Designing a minibinder against a YopX domain protein

A tyrosine on one strand of the target, next to a loop histidine, marks the site studied here. The target is a YopX protein domain-containing protein from Nitunavirus, and the binder has 94 residues.

Target sequence: MIPIRVWDQQNHMMHYLSDDPVALTVTISDDSWFLGHGHYGLVTDYNSGALMLGTDQFDTGDRELTKGDRIYANDIVLQEEQAPGNPTGILKIVGIVKMLDGAWVIDTGSEAVPLFSETATNTILGDVFTTPYLTEALGCERQQKYS

Starting binder: SVLFETDASKLNIPASLDSRSRVKINDDNTAIGFLQDPKTRKNWAFQIDLDAGTLDVEAPGKAPKSVPLPAEKFAGAKELEVEVKDGKLRISAN

In silico complex, binder last:
Amino acid sequence: MIPIRVWDQQNHMMHYLSDDPVALTVTISDDSWFLGHGHYGLVTDYNSGALMLGTDQFDTGDRELTKGDRIYANDIVLQEEQAPGNPTGILKIVGIVKMLDGAWVIDTGSEAVPLFSETATNTILGDVFTTPYLTEALGCERQQKYS
Amino acid sequence: SVLFETDASKLNIPASLDSRSRVKINDDNTAIGFLQDPKTRKNWAFQIDLDAGTLDVEAPGKAPKSVPLPAEKFAGAKELEVEVKDGKLRISAN
């Protein structure tokens, strides 16, 4: 199963096809797509929504509702990594998940870093559709860990 | 204002679900929406059909269940909110 989610602007809802056994289908053609329900018909389409692929990476940080959720395109992600040579320093990056040159990246607006990192953790903060206000806080910062 | 209320259990909706959906009434007097559990991302799909006077809900992996609606109370509404909380499903107009 290709991991897919669809933003439905009219219903203000994110549909997760890979995580939900509801009878949802996506039909894709050269210049369009639509999301349908087997009993209720058309839900949304390329004019009124957004179709997004899921990455092969998962949320490994602590979140209020869930842990281990799949990271999708257009998620807003906090990546944390211990600064090299500084055991109390934490490098933090907040950005939007995008595909760039064949790789998933976290794009802060000024730089892009790989989504996959063996030395960092990723936490989903939200996404550009349900929490658009989080795009005001993109960036990279250093935070010293206190003990 | 609440236009309709029923027990969520009549529609295969668990008492623990706390969800809401805002839907537009289409030209054919229907509205389709989803009540999502944010923890599991499971959806309860629903259709309001004002011509038939019904609310249909399809729970994950189950056949749809239906309850009657008082369609006259929805006259003139263009947008509705469907809420499930504390084991009750409520439909209100904006």

All structures and outcomes are computed, not measured. Each trial edits the reference, meaning the best binder so far. At the start, binder I32, A45, Q47 and D56 surround that tyrosine, target Y40. Binder F34 lies against target M13, H15, L24 and V43, while binder R41 forms salt bridges with target D19 and D69.

Problem. Does Q47Y, on strand 4, give better predicted affinity than the reference has?

Solution. No, about equal predicted affinity. Glutamine and tyrosine both rest against target Y40, and the added ring finds no new partner. The reference stays.

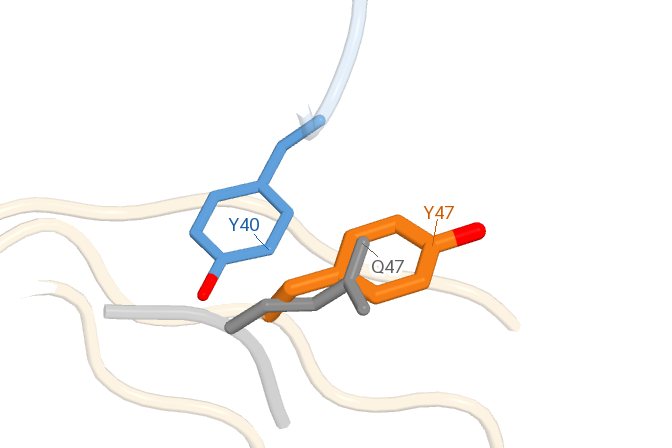
Q47Y beside target Y40, with the old side chain gray, the new one orange and target residues blue. Dashes in these pictures mark polar contacts in a single prediction; the text counts only contacts that most of the models share.

Problem. Suppose I32N on strand 3 and Q47R on strand 4 were present. Would predicted binding be poorer?

Solution. Yes, poorer, and both are dropped. The original residues touch target Y40, but the variant cannot be placed reliably on the target. Losing a hydrophobic side chain or adding a long, charged one could be responsible.

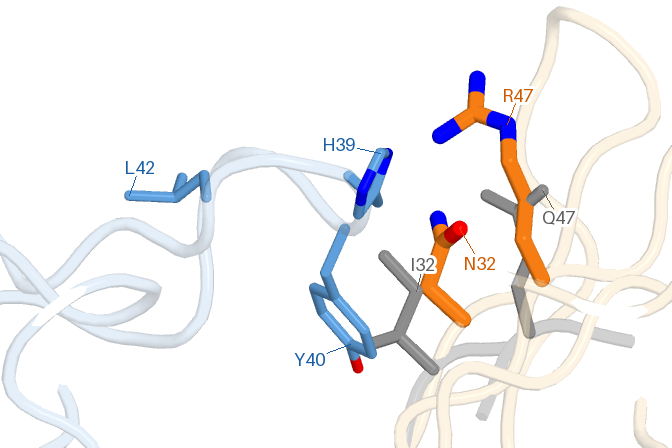
I32N and Q47R with target H39, Y40 and L42.

Problem. How does predicted binding shift, if at all, with I32F on strand 3 and N43S on strand 4?

Solution. It shifts upward, and both edits enter the reference. Isoleucine meets only target Y40, whereas phenylalanine also covers H37 and V43. Asparagine merely grazes target M13 and V22, whereas serine hydrogen bonds to D20. Either gain could outweigh the loss of binder R41's salt bridge to target D19 and binder P64's contact with target H39.

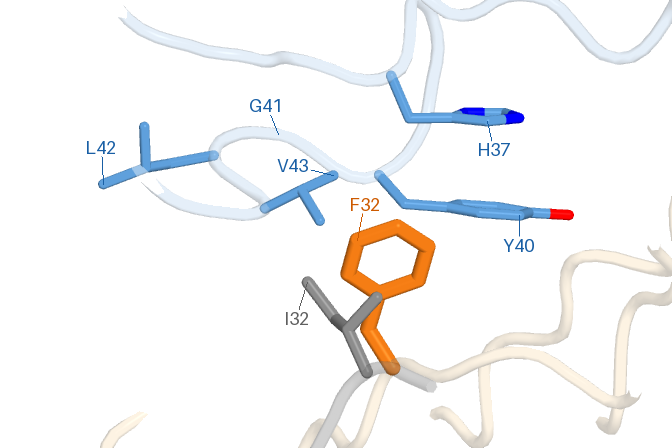
I32F with target H37, Y40, G41, L42 and V43.

Problem. Does R22E, on strand 2, improve predicted affinity?

Solution. No, it is predicted to be about equal, and the reference stands. Arginine only brushes target N11, and glutamate has no lasting partner, so charge here probably matters little. Binder F34 and A45 pick up target V22 without evident benefit.

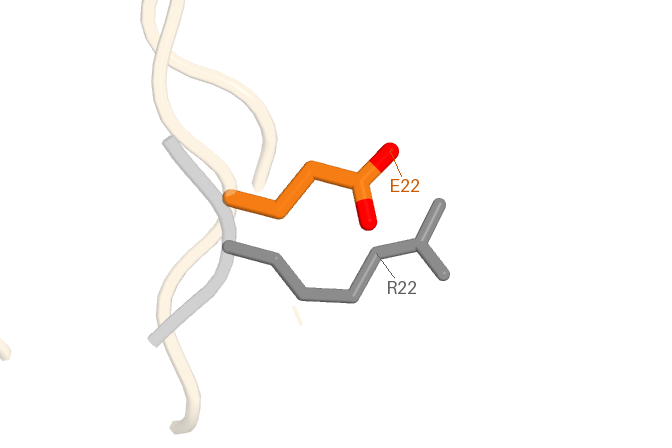
R22E, with no target residue close enough to be drawn.

Problem. Suppose F32T on strand 3 and A59H in a loop were present. Would the modelled binding weaken?

Solution. Yes, it weakens, so neither is kept. Threonine retains target Y40 but gives up H37 and V43, although binder P64 regains target H39. Position 59 makes no persistent contact either way. The missing ring is the likelier cause, but the edits are not separated.

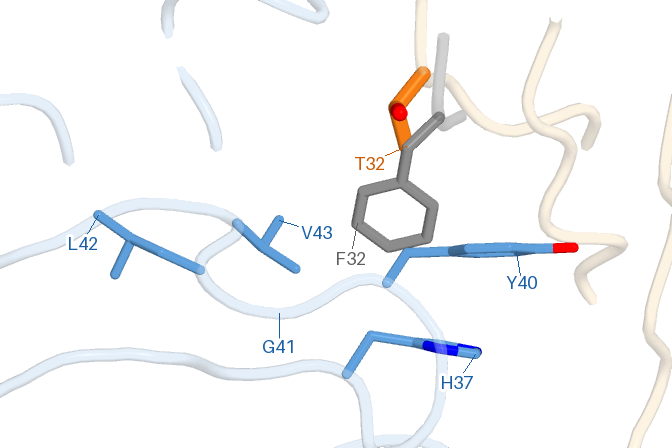
F32T with target H37, Y40, G41, L42 and V43.

Problem. Which way, if any, does Q47N on strand 4 move predicted binding?

Solution. Upward, and N47 joins the reference. The shorter amide still touches target Y40. Binder F34 and A45 gain target V22, A45 leaves Y40, and binder R41 hydrogen bonds to target Y16. A compact residue may let the sheet settle better, though similar V22 contacts bring no gain with R22E.

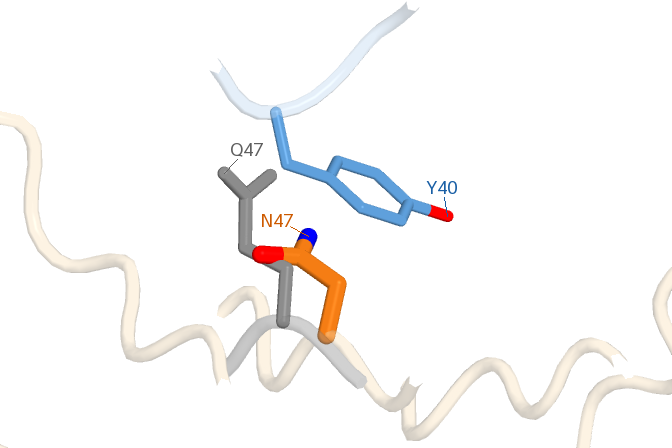
Q47N beside target Y40.

Problem. Do A63S in a loop and A93K on strand 8 give better predicted affinity?

Solution. No, poorer predicted affinity, and both are discarded. Neither position engages the target consistently, before or after. Binder F34 and A45 lose target V22, suggesting an indirect effect that the contacts at the edited positions do not explain.

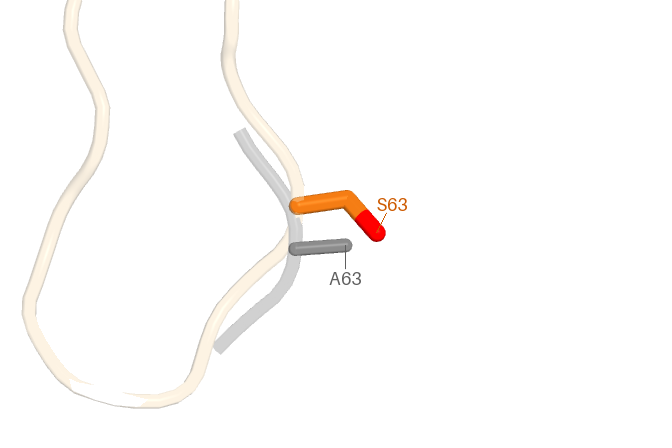
A63S, with no target residue near enough to be shown.

Problem. Suppose A45Q on strand 4 and A59F in a loop were present. Would this be a poorer binder in the prediction?

Solution. Yes, a far poorer one, and the reference is unchanged. Binder A45 sits against target V22, and A59 skims it. With both enlarged, no dependable binding arrangement emerges. Crowding near V22 is plausible, from either edit or both.

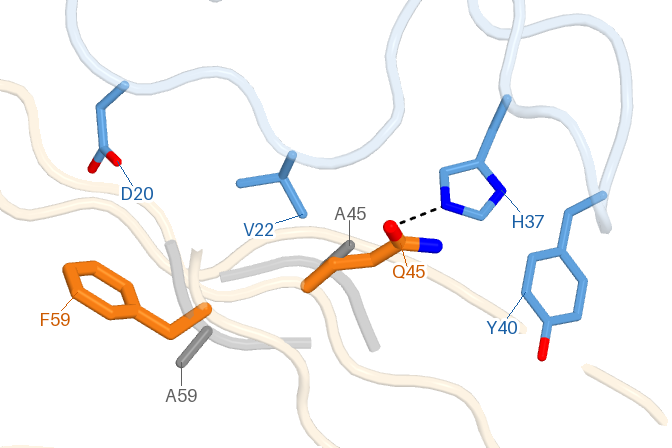
A45Q and A59F with target D20, V22, H37 and Y40.

Problem. How does computed binding respond to A45P on strand 4 and K65V on strand 6?

Solution. It shifts upward, and both are carried forward. Proline extends alanine's contact with target V22 to H37 and Y40, perhaps because its compact, nonpolar ring fills the space between them. Binder S43 gains side-chain and backbone hydrogen bonds to target D20, and binder D56 meets target Y40, while the F34 contact with V22 and the R41 bond to Y16 lapse. Position 65 stays clear of the target, but valine suits strands and may contribute.

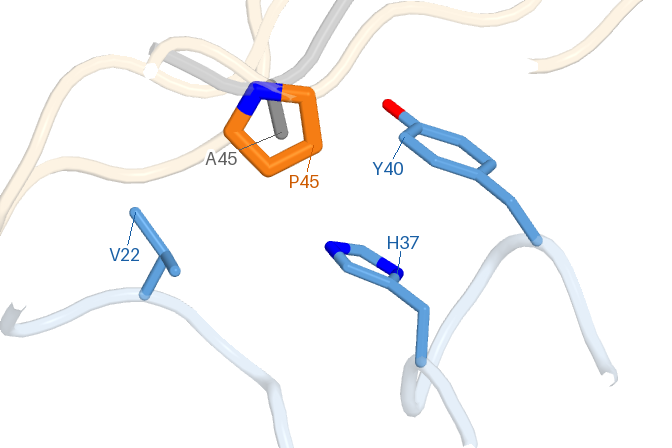
A45P with target V22, H37 and Y40.

Problem. Does P64I, in a loop, give better predicted affinity than the reference has?

Solution. Yes, better predicted affinity, making this the new reference. Proline hardly reaches target H39 and Y40, while isoleucine lies against both, probably burying more of their rings. Binder D56 also gains a hydrogen bond to target Y40, as binder P45 loses touch with it.

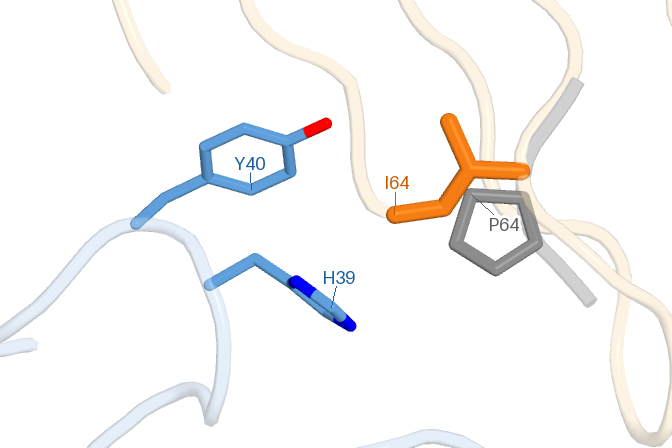
P64I beside target H39 and Y40.

Problem. Suppose S43Y and N47H, both on strand 4, were present. Would predicted binding suffer?

Solution. Yes, severely, and neither is kept. In the reference, binder S43 hydrogen bonds to target D20 and binder N47 touches target Y40. With rings at both positions the complex is too uncertain to interpret, and this pair cannot show which edit is responsible.

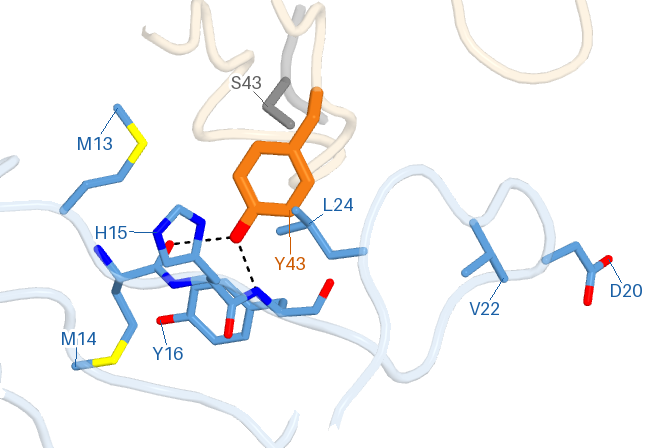
S43Y with target M13, M14, H15, Y16, D20, V22 and L24.

Problem. How does predicted binding shift with S43Y alone?

Solution. It shifts far downward, so serine stays. Again no reliable complex forms, showing that this edit suffices without N47H. Tyrosine keeps a hydroxyl but carries it on a bulky ring, which probably cannot fit where serine bonds to target D20.

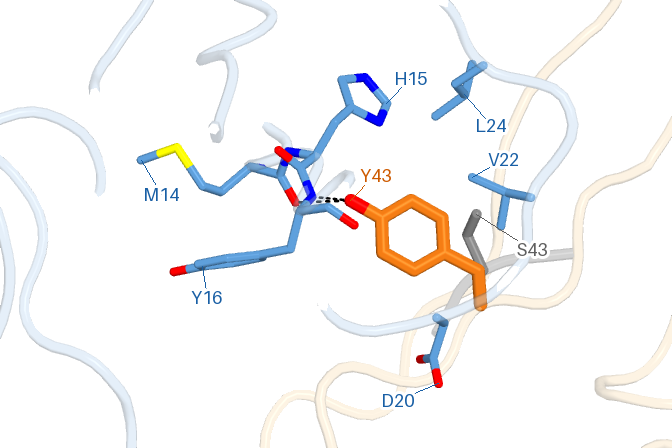
S43Y with target M14, H15, Y16, D20, V22 and L24.

Problem. Do F34L on strand 3 and P60I in a loop raise predicted affinity?

Solution. No, predicted affinity is far poorer, and both are dropped. Leucine holds target H15 and V43 but loses phenylalanine's reach to M13 and L24. Isoleucine loses proline's contacts with target P21 and V22. Binder K42's hydrogen bond to the target D19 backbone also disappears, as does binder D56's hold on target Y40, though binder R41 now leans on D19. Both edits remain hydrophobic, so shape seems to matter at one or both positions.

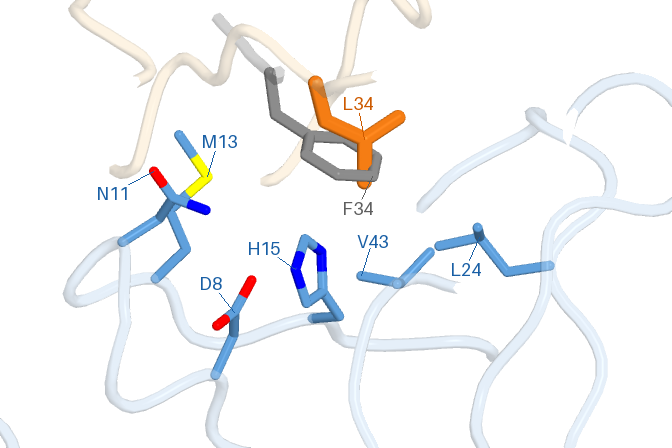
F34L with target D8, N11, M13, H15, L24 and V43.

Problem. Suppose D56W and E58F, both on strand 5, were present. Would the binder be predicted to bind more poorly?

Solution. Yes, far more poorly, and the reference holds. Binder D56 hydrogen bonds to target Y40. Binder E58 lies along target V22 and hydrogen bonds to H37 and the A23 backbone. The aromatic replacements cannot accept those bonds and add bulk, which may explain why the variant has no well-defined placement.

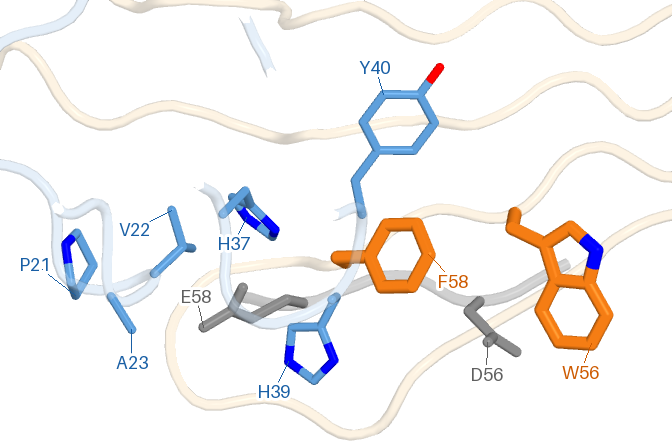
D56W and E58F with target P21, V22, A23, H37, H39 and Y40.

Problem. What does E58A, on strand 5, do to predicted binding?

Solution. It shifts far downward, and glutamate stays. The bound arrangement is again uncertain. Alanine is unlikely to crowd anything, so the failure points to the loss of glutamate's own interactions with target V22, A23 and H37. That loss could also account for the result with E58F.

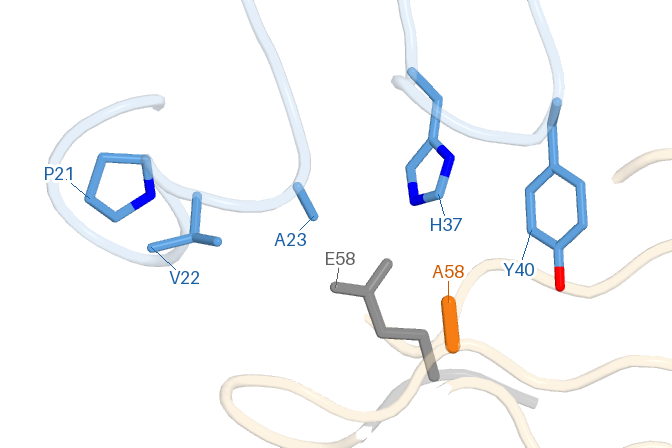
E58A with target P21, V22, A23, H37 and Y40.

The best design overall carries I32F, N43S, A45P, Q47N, P64I and K65V. It has a confidently modelled interface and is predicted to bind far better than the starting binder.

Final binder: SVLFETDASKLNIPASLDSRSRVKINDDNTAFGFLQDPKTRKSWPFNIDLDAGTLDVEAPGKAIVSVPLPAEKFAGAKELEVEVKDGKLRISAN

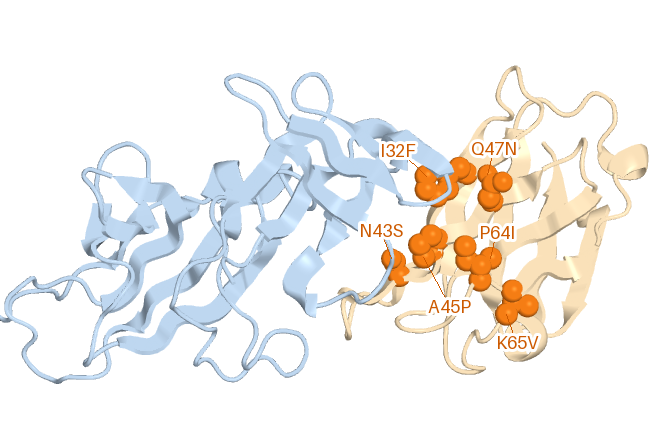
The final complex, with the target pale blue, the binder pale orange and side chains that differ from the start as orange spheres.

The predictions favor a binder that surrounds target Y40 and its neighbors with well-fitted side chains: aromatic F32, hydrophobic I64 and the short amide N47, with D56 supplying a hydrogen bond. Binder F34 covers target M13, H15, L24 and V43, while compact P45 and P60 flank target V22. Support for positions 32, 34, 45, 56 and 60 comes from paired edits and is less certain.

The predictions also favor precise polar partners, above all E58 for target H37 and the A23 backbone, and a small serine at binder position 43 for target D20. Binder R41 complements acidic target D19 and D69, and binder Q36, K42 and G61 bond to the target backbone, though these are never edited. Avoid a bulky ring at binder position 43 and removal of the glutamate at 58, and be wary of shrinking F32 or F34 or adding bulk near target V22.